Student: The target is a phage protein with this sequence: MGNIPTPKANNFLEELKTIPHLIETLERDANLMSRSLVKSPQWSDMKVSGGVKQSQEDKNIKMLHMVSYYSDQIERLKDRRQEMANLIVQSMGICESHVLLTTYLDCDGDYERARERLNIGNRNKYFMFVRRGKESLELILKNTN

The starting minibinder is: PASLAELIASFFRRLLARFRESSEEEADSALRLLESFVRSVRRHVRRRGGDDDDDDDLELVVAALERNVDVAARAVRRRRRR

Structure prediction before any mutation:
């Protein structure tokens, strides 16, 4: 019974699993905020009414800063996702990396959905790849901390 | 003696390692080499017919190559967003 514990790999993969959902949420929020900027009558009309125009201009600038903040956070999450995917690809065999990325990025950690998408009929073969991938990842994560 | 799937995977891992070592100027050329290799392997696997039981392992390997190239392609796009 040669399986090693993989607590660092498990934590890593749980983080990886959450990133697509965080990005989706932030993208939705940023899109809603951008629609508010475009639909503002004062934004689209660029009025000469001094007091109202200046107040609306200040609101539009604050919204643009908020949209920029969301965009920056989304890009940081995409960078983190890429960094994590790169580590997975370079730390294990190509089948193990394919199985882990499909399972945790594409299938939200759902082993049965992932096995079906991968077209791996033998459950033992699928979990062998998962186990080997987690073990390889654990070794790399131990060496980087 | 190495199987065809093992030889393909071994050669690909060498190409992938060279991609990871490439500069930003070289990255597109290295990526195109990875893509060309995987495309050739996919074409070869299709020509074998796909009804052979040994082809299930080869299909998994080719899908894994395609996945690894996708990760590499995204890495290049992320570098360019500067």
């Amino acid at each position: 019974m040669g399986n090693i514990p993989t607590p660092k790999a498990n934590n890593f993969l749980e983080e990886l699993k959450t990133i697509p959902h965080l990005i989706e949420t932030l993208e939705r929020d940023a899109n809603l905020m951008s629609r508010s900027l475009v639909k503002s009558p004062q934004w689209s009309d660029m009025k000469v009414s001094g007091g109202v125009k200046q107040s609306q201009e200040d609101k539009n600038i604050k919204m643009l800063h908020m949209v920029s903040y969301y965009s920056d956070q989304i890009e940081r999450l995409k960078d983190r996702r890429q960094e994590m995917a790169n580590l997975i690809v370079q730390s294990m065999g190509i089948c193990e990396s394919h199985v882990l990325l499909t399972t945790y990025l594409d299938c939200d950690g759902d082993y049965e959905r992932a096995r079906e998408r991968l077209n791996i009929g033998n459950r033992n073969k699928y979990f062998m790849f998962v186990r080997r991938g987690k073990e390889s990842l654990e070794l790399i994560l131990k060496n980087t901390n | 003696p190495a199987s065809l799937a093992e030889l393909i995977a071994s050669f690909f891992r060498r190409l992938l390692a060279r991609f990871r070592e490439s500069s930003e100027e070289e990255a597109d050329s290295a990526l195109r080499l990875l893509e060309s290799f995987v495309r050739s392997v996919r074409r070869h696997v299709r020509r074998r017919g796909g009804d052979d039981d040994d082809d299930d392992d080869l299909e998994l390997v080719v899908a894994a190559l395609e996945r690894n190239v996708d990760v590499a392609a995204r890495a290049v796009r992320r570098r360019r967003r500067r």

All structures and effects here are computed predictions, not experimental measurements.

What do A9D, L60Y and A64R do? Binder A9, in helix 1, touches target I94. In helix 3, L60 meets target C95, I120 and F129, and A64 meets target I94, C95 and H98.

Tutor: Predicted affinity decreases sharply, and no reliable binding arrangement emerges. The larger side chains at 60 and 64 may crowd the interface, though no mutation is isolated.

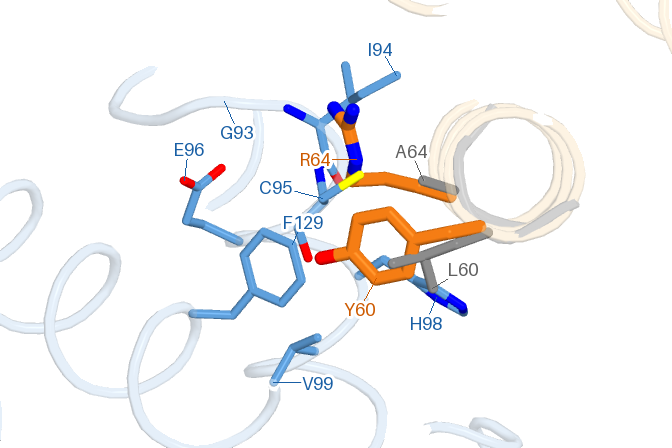
L60Y and A64R are overlaid on the earlier pose near target I94, C95 and H98, with old side chains gray, new ones orange and target residues blue. Dashes in these pictures mark polar contacts in a single prediction; the discussion ignores those that don't recur across predictions.

Student: What about A75Y, in helix 3? The alanine only grazes target Q82 and N86.

Tutor: Predicted affinity is about the same, so the starting sequence remains the working design. Tyrosine also just brushes those residues, apparently adding little.

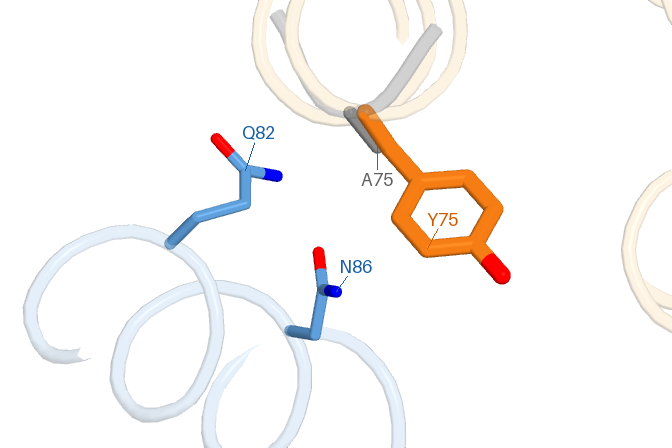
A75Y is shown beside target Q82 and N86.

Student: How do R20K, D57N and A63L fare? Binder R20 rests against target Q90, D57 forms a salt bridge with target K125, and A63 touches target H98.

Tutor: They are predicted to weaken binding greatly. All three keep their partners, but the salt bridge becomes a hydrogen bond. Lost charge attraction or leucine's added bulk could be responsible.

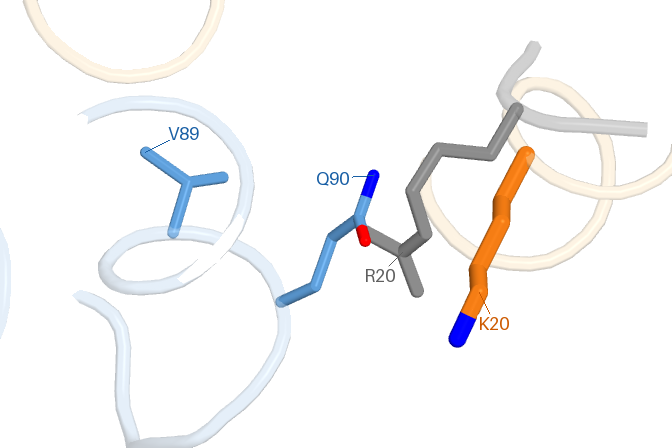
R20K is shown with target V89 and Q90.

Student: And S40R with R67H? Binder S40, in helix 2, has no lasting target contact. R67, in helix 3, touches target H98 and L101, bonds to the L101 backbone and pairs with target D106.

Tutor: This variant is expected to enhance affinity and becomes the working design. Binder H67 keeps the packing and trades arginine's polar links for a hydrogen bond to target H98. R40 still lacks a steady partner, so histidine is the likelier contributor, though that is unproven.

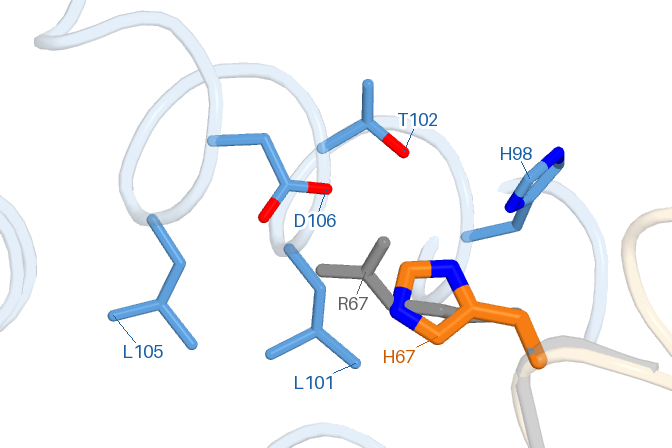
R67H is shown among target H98, L101 and D106.

Student: What does R20L do, where helix 1 lies against target Q90?

Tutor: Predicted affinity increases, and the mutation is kept. Leucine still meets Q90, while binder N68 gains a hydrogen bond to the backbone of target I94. A less flexible, nonpolar side chain may seat the helices better.

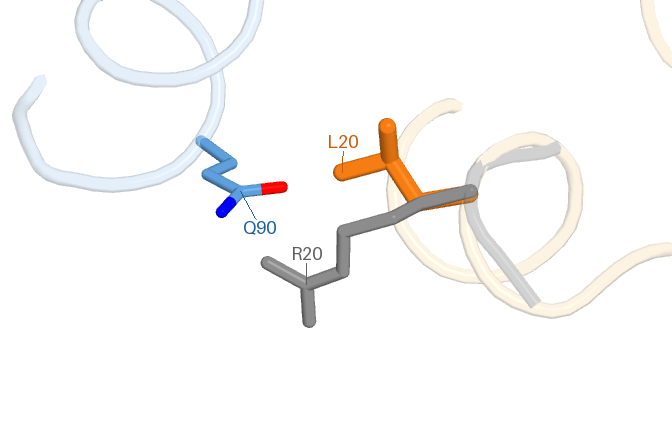
R20L is shown next to target Q90.

Student: What about H67L? The histidine hydrogen-bonds to target H98 and nestles against it and L101.

Tutor: It is expected to reduce affinity substantially. Leucine retains the packing but cannot make that bond, and binder N68 loses its backbone bond to target I94. Position 67 seems to need a polar group.

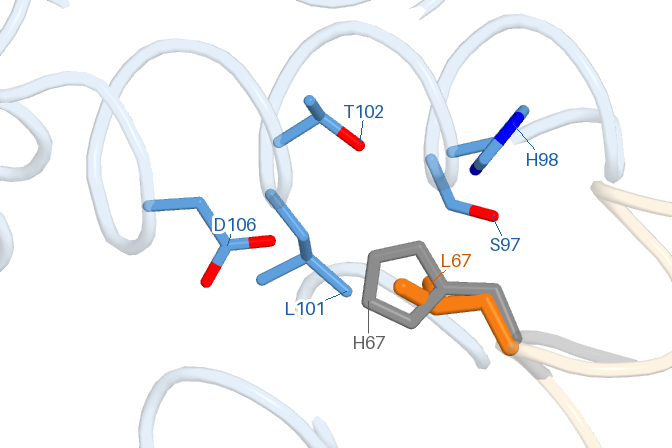
H67L is shown with target H98 and L101.

Student: And L60W, where leucine sits against target C95, I120 and F129?

Tutor: Predicted affinity decreases steeply. Tryptophan additionally reaches target H98, V99 and L118, but binder A9, A63 and A64 lose contacts. The large ring probably wedges the neighboring surfaces apart.

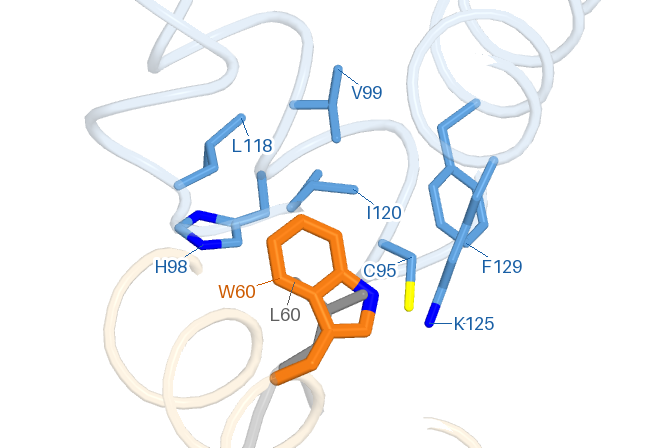
L60W is shown among target C95, V99, L118, I120 and F129.

Student: What if A17E accompanies A75Y? Binder A17, in helix 1, has no steady partner, and A75 skims target Q82 and N86.

Tutor: The pair is predicted to weaken binding. Tyrosine now settles against both residues, E17 makes no stable contact, and binder R13 leaves target I94. A75Y was neutral in an earlier background, which casts suspicion on A17E, but the contacts offer no clear explanation.

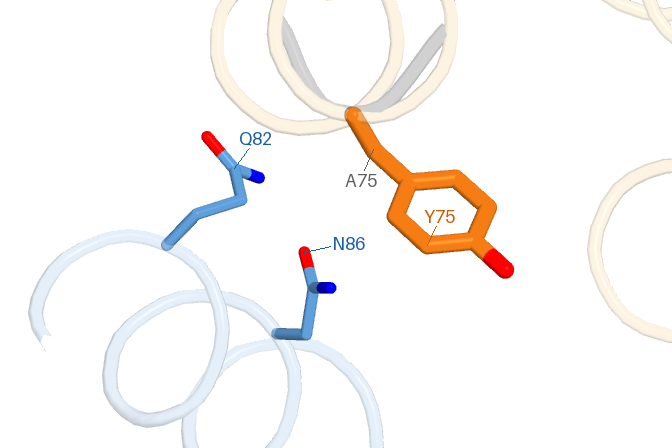
A75Y is shown near target Q82 and N86.

Student: How about A9E and V61A? Binder A9 touches target I94, while V61, in helix 3, hardly reaches target I94 and C95.

Tutor: Expected affinity is essentially unchanged, and neither is kept. Glutamate adds a hydrogen bond to the I94 backbone, while binder R13 loses its contact there. Gains and losses may cancel.

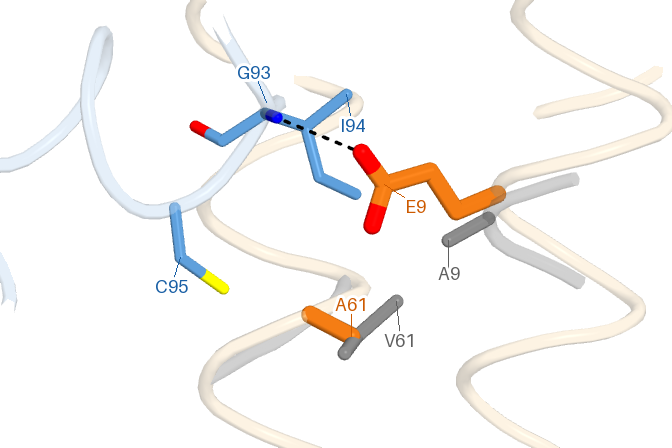
A9E and V61A are shown with target G93, I94 and C95.

Student: And A75S, at that glancing contact with target Q82 and N86?

Tutor: Predicted affinity holds level, so alanine stays. Serine leans on Q82 and hydrogen-bonds to N86, but that bond may merely replace one with water.

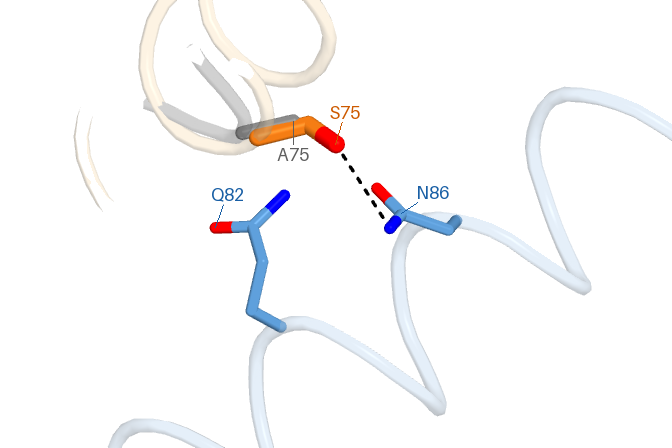
A75S is shown beside target Q82 and N86.

Student: What happens with V61A, N68L and A75Y? Binder V61 and A75 make marginal contacts. N68, in helix 3, touches target V89 and I94 and hydrogen-bonds to target S97 and the I94 backbone.

Tutor: Binding is predicted to weaken drastically, with no dependable placement on the target. V61A and A75Y have each appeared in neutral variants, so leucine's shape at 68 is a suspect, as is the combination.

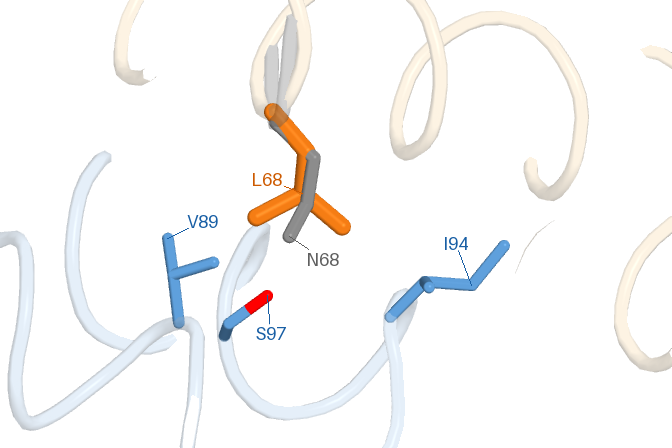
N68L is overlaid on the earlier pose near target V89, I94 and S97.

Student: What about N68I alone, replacing the same asparagine?

Tutor: Little change in affinity is expected, and the working design keeps asparagine. Isoleucine loses the hydrogen bonds but still lies against target V89 and I94, where nonpolar packing may compensate.

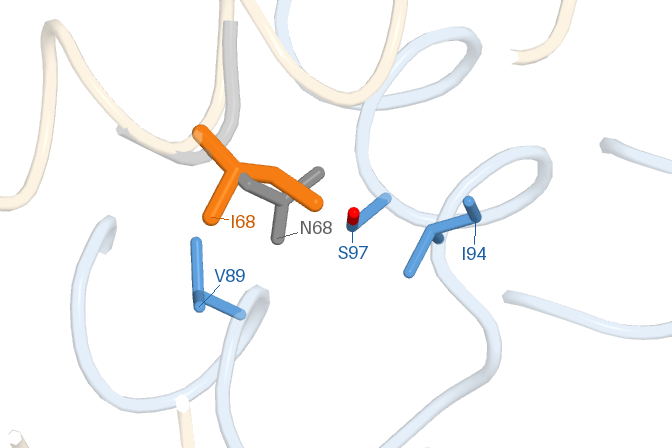
N68I is shown with target V89, I94 and S97.

Student: How do A9E, F11E and R74E fare together? Binder A9 meets target I94, F11 in helix 1 has no steady partner, and R74 in helix 3 grazes target Q82.

Tutor: They are predicted to strengthen binding, and all three enter the working design. E9 bonds to the I94 backbone, E74 rests against Q82, and E11 remains unengaged. A9E was in a neutral variant before, so the others may matter more. Reversing the charge at 74 could ease repulsion from nearby target R81.

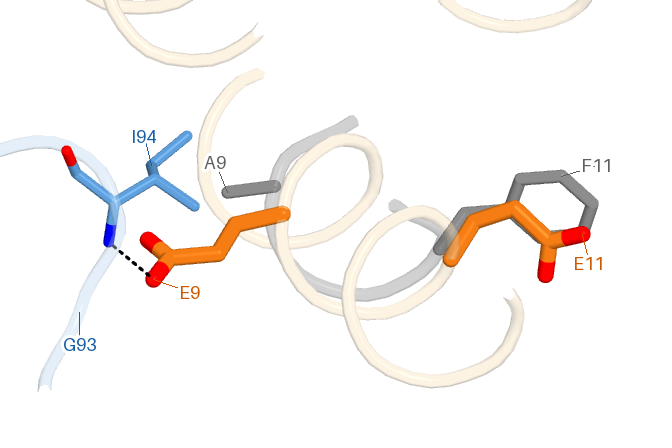
A9E and F11E are shown with target G93 and I94.

Student: And L16F, V71A and R82I? Binder L16 brushes target V89. V71 touches target A85 and V89 and makes a backbone hydrogen bond with target Q82. The binder's terminal R82 pairs with target D79.

Tutor: Predicted affinity decreases greatly, and the complex becomes uncertain. Reduced packing at 71, the lost salt bridge or added bulk at 16 could each contribute.

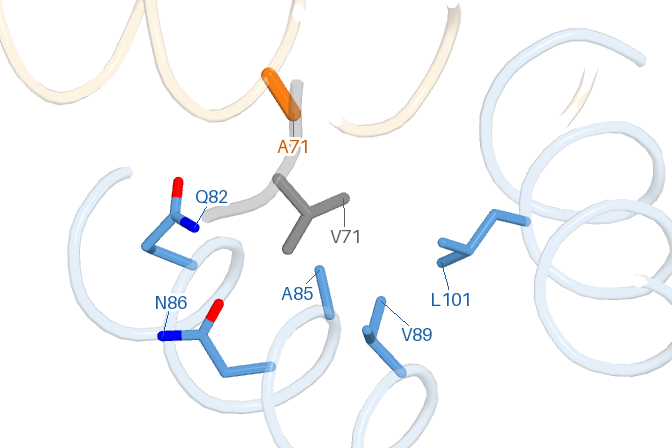
V71A is shown among target Q82, A85 and V89.

Student: What of N68D with R78T? Binder N68 sits by target V89, I94 and S97. R78, in helix 3, forms salt bridges with target E75 and D79 and lies along target K78 and Q82.

Tutor: This variant is expected to reduce affinity severely and has no trustworthy bound structure. Aspartate may bury a charge beside nonpolar residues, and threonine cannot form the salt bridges. Their effects cannot be separated here.

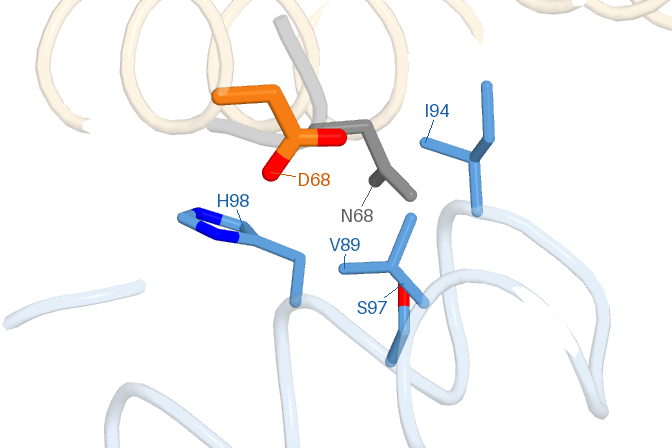
N68D is shown with target V89, I94, S97 and H98.

Student: What do E9D and L60I do? Binder E9 bonds to the backbone of target I94, and L60 meets target C95, I120 and F129.

Tutor: Predicted binding stays about the same, and neither is adopted. Aspartate preserves the bond, while isoleucine retains only I120. A similarly sized nonpolar residue seems tolerable at 60.

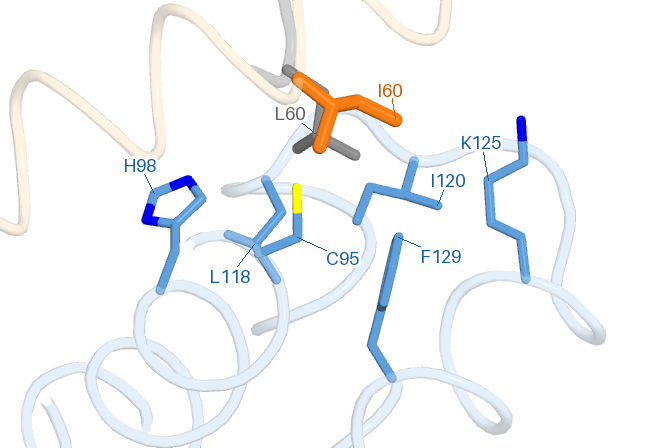
L60I is shown near target C95, I120 and F129.

Student: How about L65F and E74V? These helix 3 residues touch target I94 and Q82, respectively.

Tutor: Predicted affinity decreases. Both contacts persist, but binder E9, R13 and N68 lose hydrogen bonds to the target backbone at M92 and I94. Phenylalanine may push that stretch away, and removing the charge at 74 may also cost something.

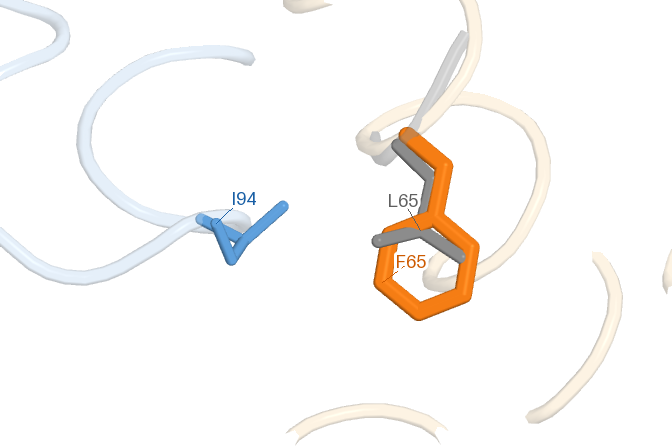
L65F is shown beside target I94.

Student: And L60M, L65H and A75N? Binder L60 contacts target C95, I120 and F129, L65 contacts target I94, and A75 now contacts target Q82.

Tutor: They are predicted to weaken binding considerably. Methionine and histidine keep those partners, while asparagine only skims Q82 and N86. Binder A64 loses target C95, and N68 its bond to target I94. Polar histidine against nonpolar I94 is one plausible cause.

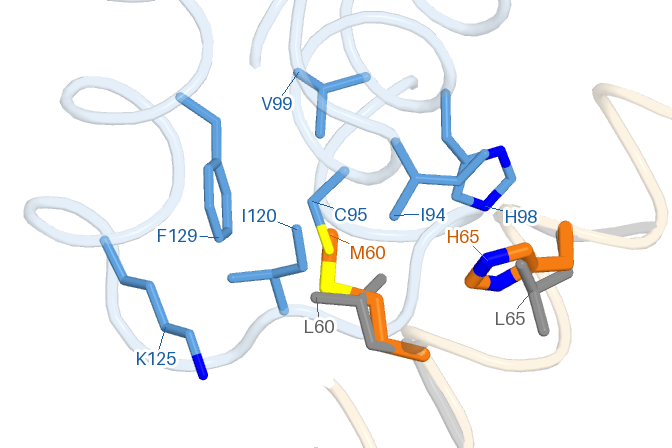
L60M and L65H are shown with target I94, C95, I120 and F129.

Student: What about L16M, A64Q and E74K? Binder L16 grazes target V89, A64 fits against target I94, C95 and H98, and E74 touches target Q82.

Tutor: A large decrease in affinity is predicted, with no convincing bound arrangement. Both variants that enlarge position 64 behave this way, suggesting limited room, though each carries other mutations. Lysine at 74 may also restore repulsion.

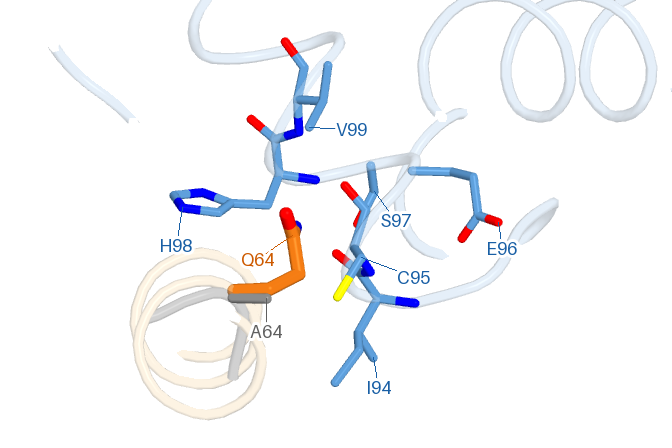
A64Q is overlaid on the earlier pose near target I94, C95 and H98.

Student: Which design comes out best overall?

Tutor: The working design carrying A9E, F11E, R20L, S40R, R67H and R74E has a confidently modelled interface and is predicted to bind far more strongly than the start. Its sequence is: PASLAELIESEFRRLLARFLESSEEEADSALRLLESFVRRVRRHVRRRGGDDDDDDDLELVVAALEHNVDVAAEAVRRRRRR

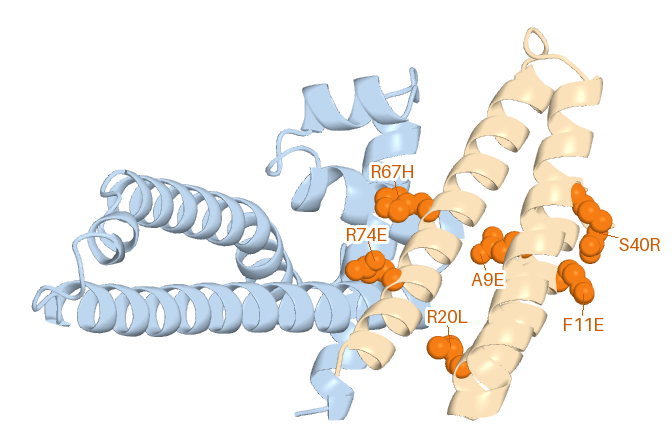
The final complex shows the target in pale blue and the binder in pale orange, with side chains that differ from the start as orange spheres.

Student: What does this target want from a binder?

Tutor: The predictions favor helix 3 fitting closely around target V89, I94, C95 and H98. On the binder, that suggests leucine or isoleucine at 60, a small residue at 64, leucine at 65, hydrogen-bonding histidine at 67, asparagine or isoleucine at 68, and valine at 71. From helix 1, F12 and an acidic residue at 9 meet target I94, and leucine is preferred over arginine at 20.

The favored design also keeps salt bridges from binder D57 to target K125 and from binder R78 and R82 to the target's E75 and D79 patch, with glutamate at binder position 74. Extra contacts at binder position 75 bring no predicted gain. The predictions argue most directly against tryptophan at 60 and leucine at 67. Less certainly, since those mutations come in groups, they discourage bulk at 64, rings at 65, negative charge at 68 and removal of the salt bridges.